The target was a bacterial type II toxin-antitoxin system toxin of the PemK/MazF family.

Target sequence: MNRGDIVLMTFPFSDLSTTKVRPALVLSSFNSNEQDMIVALISSNTRRELLSSDFLLNQTHIDFSKTGLKSESVFRMSKLHNLNKSLAKRRIGKVSDLFMNELEMKLRIALGVK

Starting nanobody, numbered sequentially along the chain: QVKLEESGGGLVQAGRSLRLSCAASEHFNINYELGWFRQAPGKERESVAVISGIGGLTSYADSVKGRFTISRDNAKKTLYLQMNSLKPEDTAVYYCAAYSNSRPGSESWGQGTQVTVSS

This is the structural model for those sequences.
């Protein structure tokens, strides 16, 4: 699991017995000994209010097909999680370096950094 | 809703150049993703080049890398496609498109401009 990978994650909600999984973007580039990774939530619900730090990925984006996402999706750069790598079921795709630069600009907005 | 209008198409000999323009009805803010697409007869529309609203980051289809250059002039509300070393297989209707990465349903397309490359 490397920075820029899109992975299906099992999110640990205390009261859920479901096996439902959500896509997430791997942001961390820790060394191979680290068991945790930092991810940003990806949501298929595009009708929700978008934050200034959200990125809407439309099917017309040249990198859409590389992501493995099935439909128009929102990268929620303010929804960060530090999760164990074992919660990742599989990699479904990746973002290009150019697309990662776009997402990093949104991340800076989310974190309040220049 | 931004309105887009392409111009600069025409008939051109292989090996020559054309520059397409796409005029917008309003300024593009930092969140707009802009692109050129093309559709040849009997084929599906394909992405040619995109440029981000942030910093001018670009990406190209493999078939046009090194020959085509996308650019934008925000003051003039215009998107450009410089097409060099044109080939007959570049013959298509060229469309500009825009959407906001912060607003669902913002996608807008021009009506297209014909580019025909003769051998």
């Amino acid at each position: 699991m490397n920075r820029g990978d899109i992975v299906l994650m099992t999110f640990p909600f205390s009261d859920l017995s479901t096996t439902k999984v959500r896509p997430a973007l791997v942001l961390s580039s820790f060394n191979s000994n680290e068991q945790d990774m930092i991810v940003a939530l990806i949501s298929s619900n595009t009708r929700r209010e978008l934050l200034s730090s959200d990125f809407l990925l439309n099917q017309t984006h040249i990198d859409f097909s590389k992501t493995g996402l099935k439909s128009e999706s929102v990268f929620r750069m303010s929804k960060l999680h530090n999760l164990n790598k074992s919660l990742a079921k599989r990699r479904i795709g990746k973002v290009s370096d150019l697309f990662m630069n776009e997402l990093e600009m949104k991340l800076r907005i989310a974190l309040g950094v220049k | 809703q931004v309105k887009l209008e392409e111009s600069g198409g025409g008939l051109v000999q292989a090996g020559r150049s054309l520059r397409l323009s796409c005029a917008a009805s309003e300024h593009f803010n930092i969140n707009y993703e802009l692109g050129w697409f093309r559709q040849a007869p009997g084929k599906e529309r394909e992405s040619v080049a995109v440029i981000s609203g942030i910093g001018g980051l670009t990406s190209y289809a493999d078939s046009v890398k090194g020959r085509f250059t996308i650019s934008r002039d925000n003051a003039k509300k215009t998107l450009y496609l410089q097409m060099n070393s044109l080939k007959p297989e570049d013959t298509a209707v060229y469309y500009c498109a825009a959407y906001s990465n912060s607003r669902p349903g913002s996608e807008s397309w021009g009506q297209g401009t014909q580019v025909t490359v003769s051998s």

Nothing was measured in a lab: every structure was computed, and each effect was judged from a model's assessment of the predicted interface.

## Design 1: N101T

The mutation N101T, in the nanobody's CDR3, was predicted to weaken binding. The asparagine had packed against target F55, hydrogen-bonded to target K106 and paired backbone to backbone with target L56. Threonine gave no reliable pose. Being shorter and branched near the backbone, it may have been unable to reach the lysine.

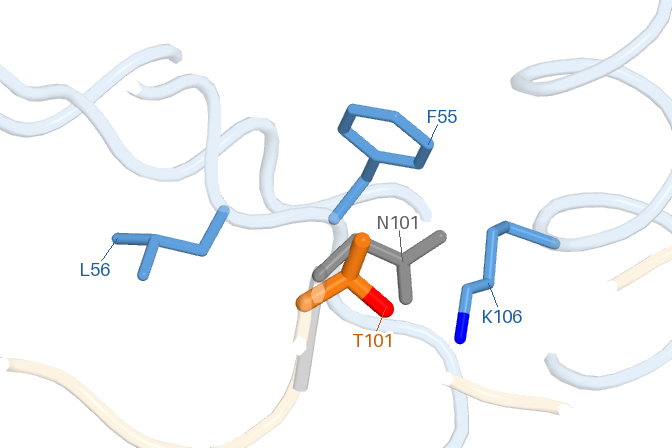
The N101T site beside target F55, L56 and K106, with the old side chain gray, the new one orange and target residues blue. Throughout, dashed lines are the polar contacts of just the one model drawn; only those that persist from model to model count as bonds in the text.

## Design 2: Y99R

Y99R, also in CDR3, ranked lower than the starting design. The tyrosine had rested on target N58 and hydrogen-bonded to the backbone of target L56 and N58. With arginine, the model could not place the nanobody confidently. Arginine can donate hydrogen bonds, but a flexible, charged chain was probably a poor substitute for a rigid ring with a polar tip.

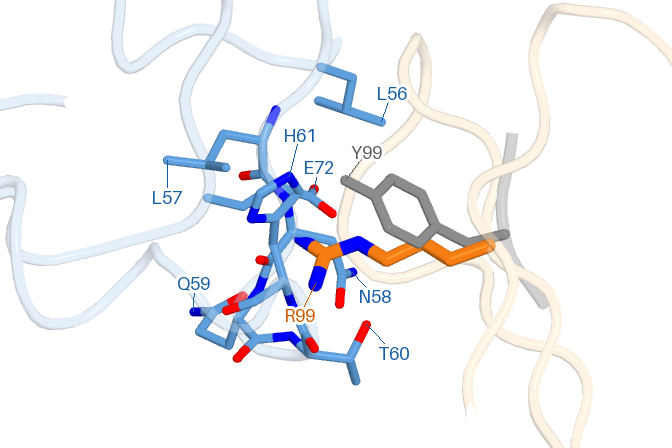
Y99R overlaid on the earlier pose, near target L56, N58 and T60.

## Design 3: Y99L

Leucine at the same position, Y99L, made a poorer predicted binder than the start. No dependable pose emerged. Leucine offered hydrophobic bulk, but its side chain could not form the tyrosine's hydrogen bonds to the target backbone.

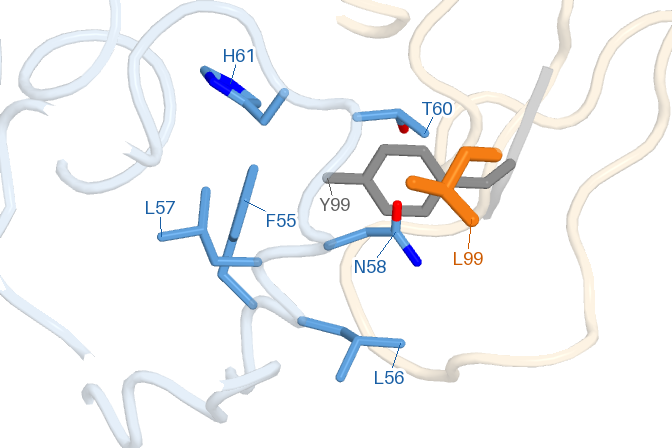
Y99L superimposed on the earlier pose, with target F55, L56 and N58.

## Design 4: I54M and Y99F

Combining I54M in CDR2 with Y99F was predicted to be damaging. The isoleucine had lain against target M105, and the new arrangement was too uncertain to read. Phenylalanine lacks the hydroxyl that had bonded to the target backbone, which made it a suspect, but this pair could not separate the two effects. The starting design remained the current lead.

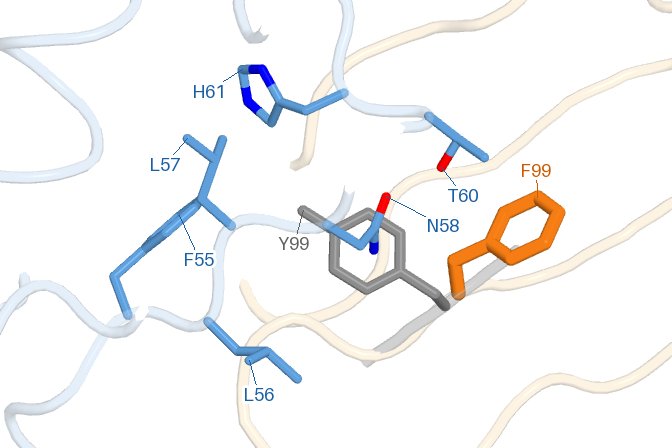
Y99F among target L56, N58 and H61.

## Design 5: S59R

With S59R in CDR2, the nanobody was predicted to bind more tightly. Serine had touched only target I62. Arginine kept that contact, reached target L98, formed a salt bridge with target D63 and hydrogen-bonded to target S96. Binder P104 also picked up target T46. A long chain with a charged tip suited this mixed greasy and acidic patch, apparently enough to outweigh the like charge of nearby target K66. This became the current lead.

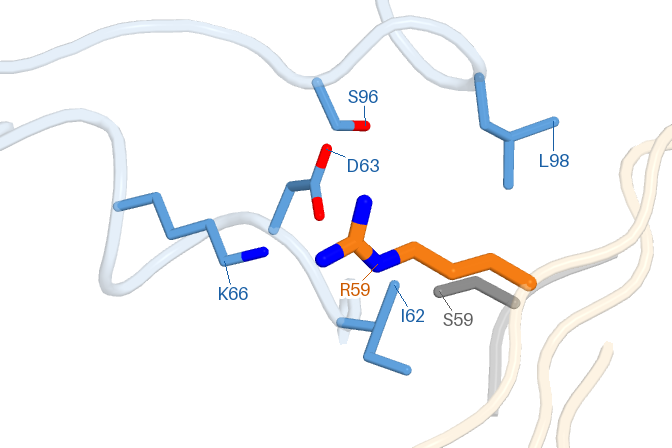
S59R with target I62, D63, K66, S96 and L98.

## Design 6: I54Y and E107T

I54Y in CDR2 and E107T in CDR3 together ranked higher than the current lead. Tyrosine packed on target M105, as isoleucine had. Threonine preserved the glutamate's hydrogen bond to target N58 but gave up its contact with target T60. Aromatic rings often sit well against methionine, yet the contacts did not explain the gain, and neither mutation could be credited alone. Both were carried forward alongside S59R.

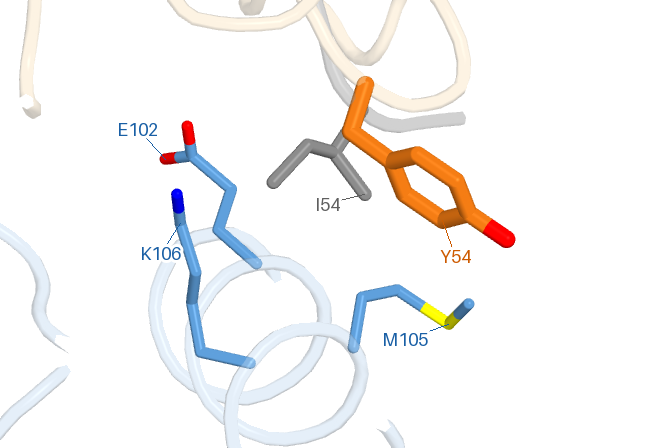
I54Y next to target E102, M105 and K106.

## Design 7: S52K and Y99L

Pairing S52K in CDR2 with Y99L gave a much poorer predicted binder. The serine had sat against target E102, where a lysine might have found an opposite charge, but no trustworthy pose was obtained. Y99L again removed the hydrogen bond to the target L56 backbone. Since it had already ranked lower on its own, the lysine's effect stayed unknown.

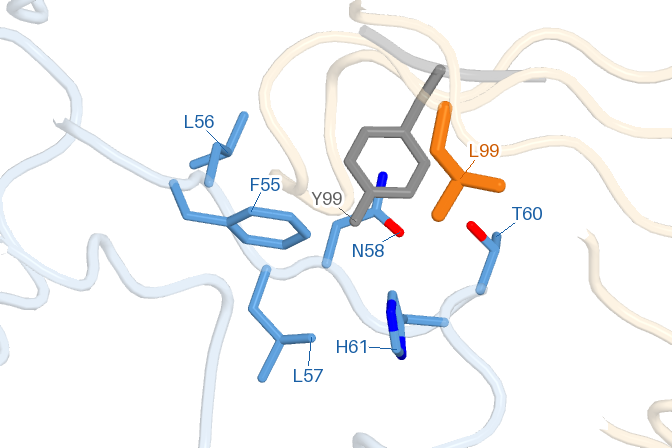
Y99L placed on the earlier pose, beside target L56, N58 and T60.

## Design 8: N101L

N101L was predicted to weaken binding sharply. The nanobody adopted a different pose, in which leucine left target F55, L56 and K106 to pack on target F11, L83 and L87, its backbone pairing with target N84. Leucine is close to asparagine in size but has no amide. Taken with the threonine variant, this suggested that the original site needed both asparagine's reach and its polarity.

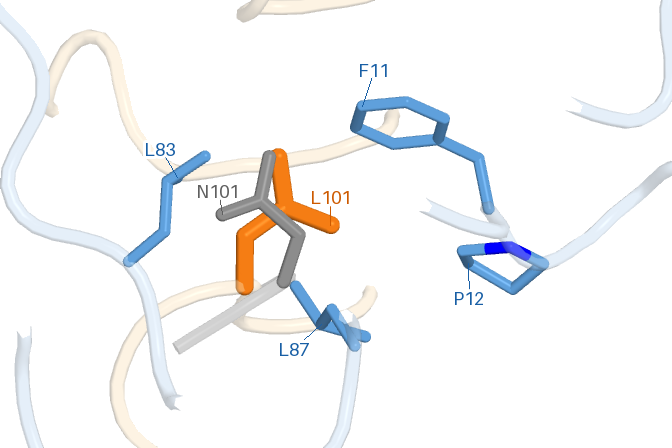
N101L near target F11, L83 and L87, with the old binder overlaid on the new pose.

## Design 9: L57F and R103W

Two aromatic substitutions, L57F in CDR2 and R103W in CDR3, ranked far below the current lead. The leucine had packed on the target's N101, while the arginine had only grazed target L50 and L56. The model settled on no convincing complex. Either ring might have crowded the interface or disturbed its own loop, and the blame could not be divided.

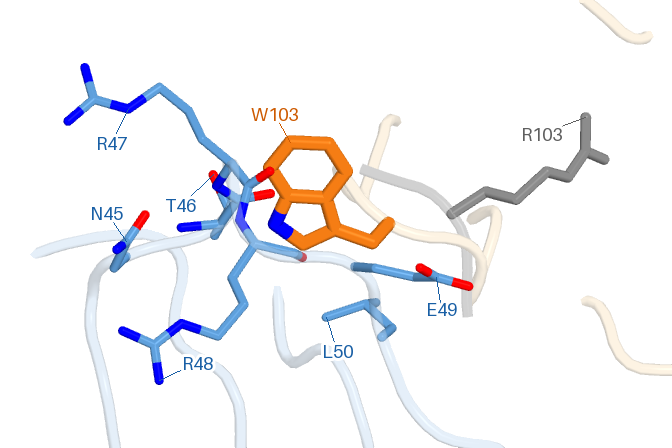
R103W overlaid on the earlier pose, by target T46, R48 and L50.

## Design 10: L57D

L57D was predicted to be tolerated, ranking about level with the current lead. Where leucine had packed on the target's N101, aspartate hydrogen-bonded to it and touched target L98. Binder R59 also gained a hydrogen bond to target H61. The position seemed to accept either greasy or polar contact, and the mutation was not kept.

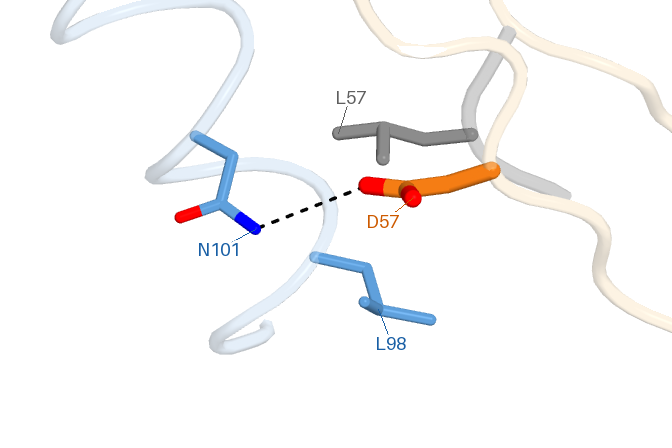
L57D alongside target L98 and N101.

## Design 11: Y99F

On its own, Y99F was predicted to bind much more weakly than the current lead. The tyrosine's packing on target N58 and hydrogen bond to the target L56 backbone gave way to an unresolved pose. Only the hydroxyl had been removed, so this was the clearest sign that the ring alone was insufficient. The arginine and leucine variants fitted the same need for a precisely placed hydroxyl.

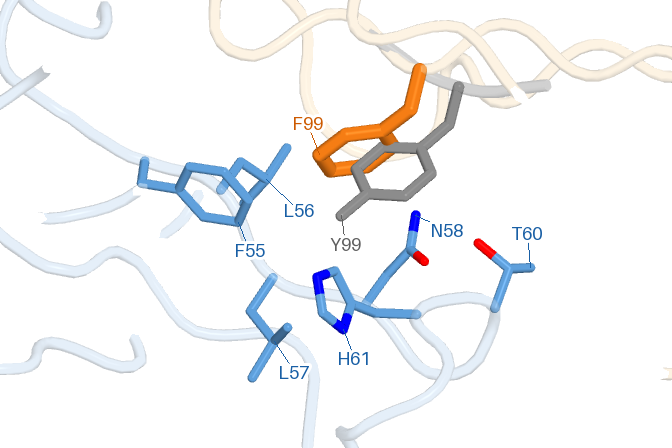
Y99F with target F55, L56 and N58 around it.

## Design 12: S102G

The CDR3 mutation S102G ranked far lower. Serine had scarcely met target L50, so lost contact did not account for the lack of a credible pose. Glycine frees the backbone, and it may have loosened the loop right beside binder N101.

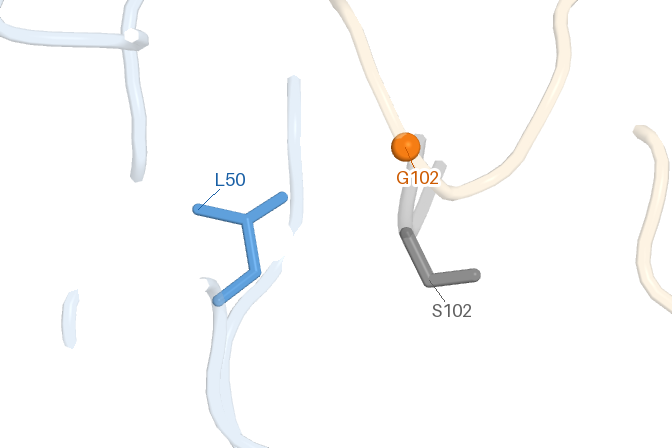
S102G superimposed on the earlier pose, near target L50.

## Design 13: E33I

In CDR1, E33I was predicted to be highly damaging. The glutamate had packed on target F55 and H61 while lying near the like charge of target E102. Isoleucine removed that apparent repulsion, yet left the docking uncertain. The glutamate's length or polarity may have mattered more than its awkward neighbor.

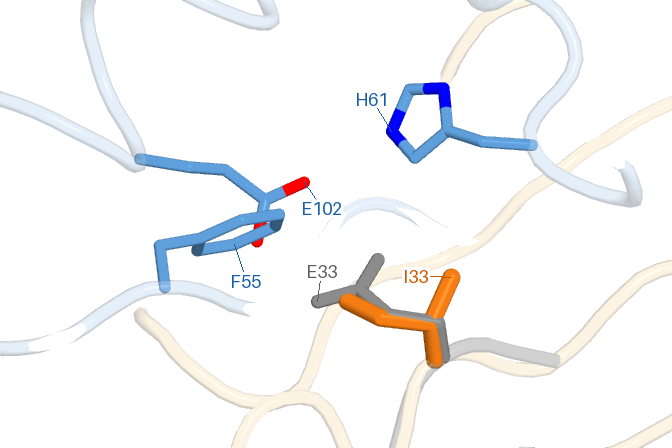
E33I beside target F55, H61 and E102.

## Design 14: G105V

G105V in CDR3 produced a far poorer predicted binder. Glycine had just brushed target E72, and valine yielded no firm pose, so the contacts explained little. Glycine can adopt backbone angles that a branched residue resists, and the loop may have needed them just after binder P104.

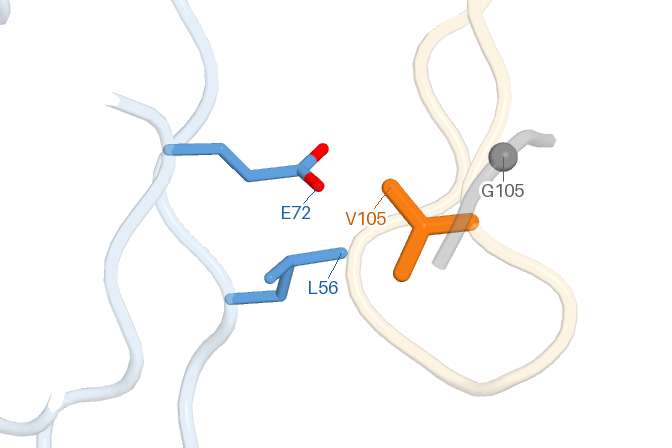
G105V placed on the earlier pose, with target L56 and E72.

## Design 15: V50M

The CDR2 mutation V50M was predicted to strengthen binding. Valine had packed on target I62 alone, whereas methionine touched both I62 and H61. Its longer, flexible side chain probably filled space that valine could not reach, without adding charge. It joined S59R, I54Y and E107T in the current lead.

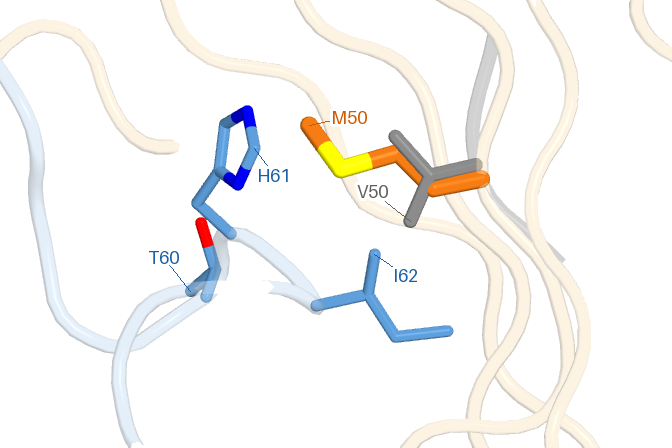
V50M against target T60, H61 and I62.

## Design 16: S52D

With S52D, predicted binding was much weaker. Serine had rested against target E102, but aspartate found no consistent partner. The nanobody shifted, and binder E33 and P104 lost their contacts with target F55 and T46, respectively. Repulsion was a plausible cause, since binder E33 already placed one negative charge near target E102.

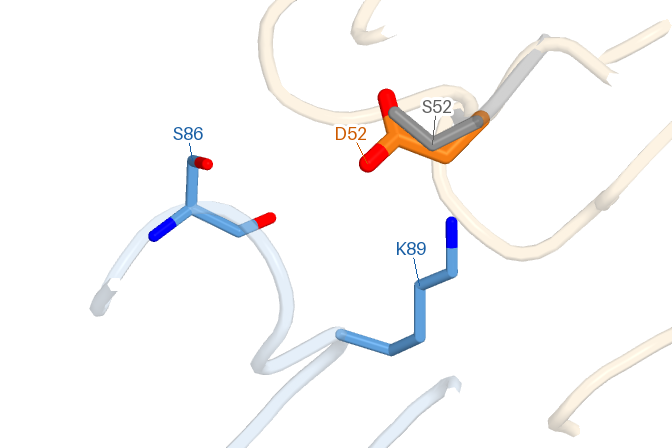
S52D with target S86 and K89, the old binder overlaid on the new pose.

## Design 17: E33I and R59S

E33I combined with R59S ranked far beneath the current lead. Isoleucine packed on target F55 and E102 instead of F55 and H61. Serine hydrogen-bonded to target D63, but the salt bridge and the contacts with target I62, S96 and L98 disappeared. Binder Y99 gained packing on target F55, T60 and H61, while binder N31 lost its bond to target K106 and binder P104 left target T46 and L50. Earlier designs had favored both the glutamate and the arginine, so both mutations probably contributed.

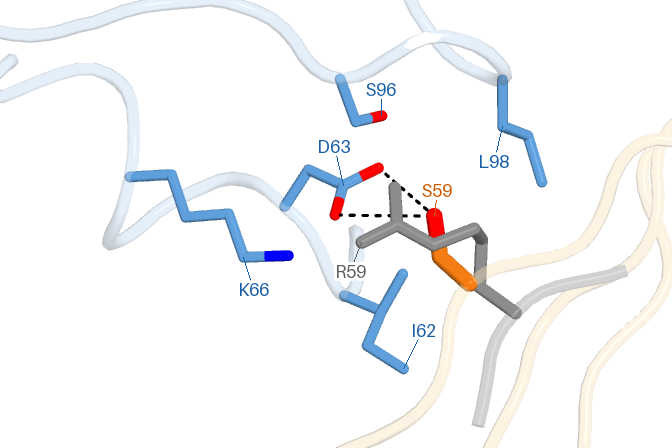
R59S near target I62, D63, S96 and L98.

## Design 18: R59I

R59I was predicted to weaken binding greatly, and no clear pose was found. Isoleucine might have suited target I62 and L98, but it could provide neither the salt bridge to target D63 nor the hydrogen bond to target S96. As with serine, the arginine's reach and charge seemed to be what was missing.

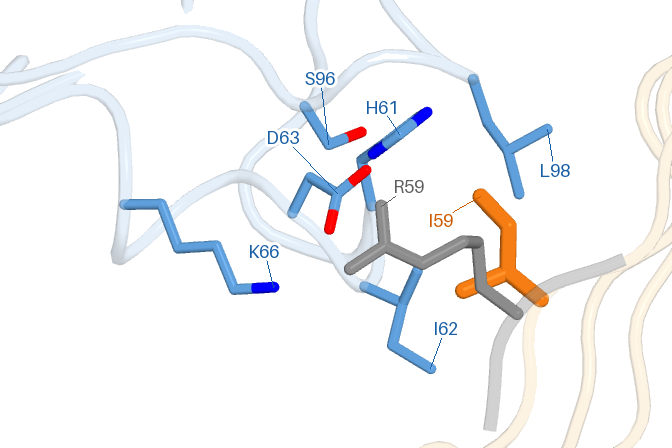
R59I among target I62, D63, K66 and L98.

## What the predictions favored

The best design overall was design 15, carrying V50M, I54Y, S59R and E107T. It ranked far higher than the start, with a confidently predicted interface.

Final sequence: QVKLEESGGGLVQAGRSLRLSCAASEHFNINYELGWFRQAPGKERESVAMISGYGGLTRYADSVKGRFTISRDNAKKTLYLQMNSLKPEDTAVYYCAAYSNSRPGSTSWGQGTQVTVSS

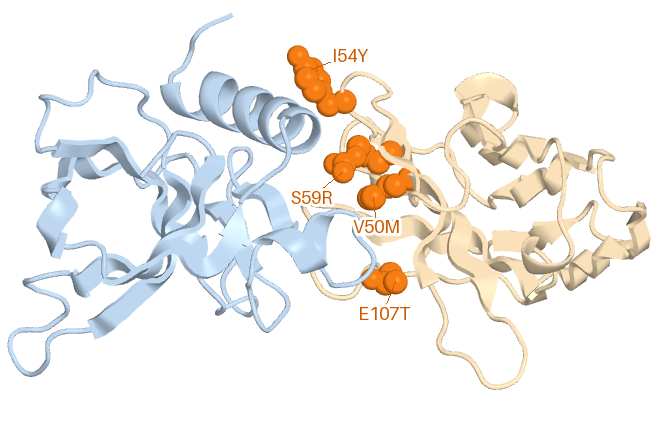
The whole final complex, with the target pale blue, the binder pale orange and the side chains that differ from the start as orange spheres.

The predictions favored precise polar contacts along the target's F55 to N58 stretch. Binder position 99 needed tyrosine, with its hydroxyl on the target L56 backbone, and position 101 preferred asparagine, which also reached target K106. Binder N31 bonded to that lysine too, and glutamate at 33 was preferred to isoleucine against target F55 and H61.

Around target T60 to D63, longer side chains were favored: methionine at binder 50 to cover H61 and I62, and arginine at 59 to pair with D63. Framework residues F37, S47 and W109 completed the packing there. Tyrosine at 54, on target M105, and threonine at 107, bonded to target N58, were supported only as a pair, while position 57 accepted leucine or aspartate.

The predictions argued against trading these polar groups for purely hydrophobic ones, and against an acid at binder 52 beside target E102. They also favored keeping S102 and G105, which hardly touched the target but may have held CDR3 in shape.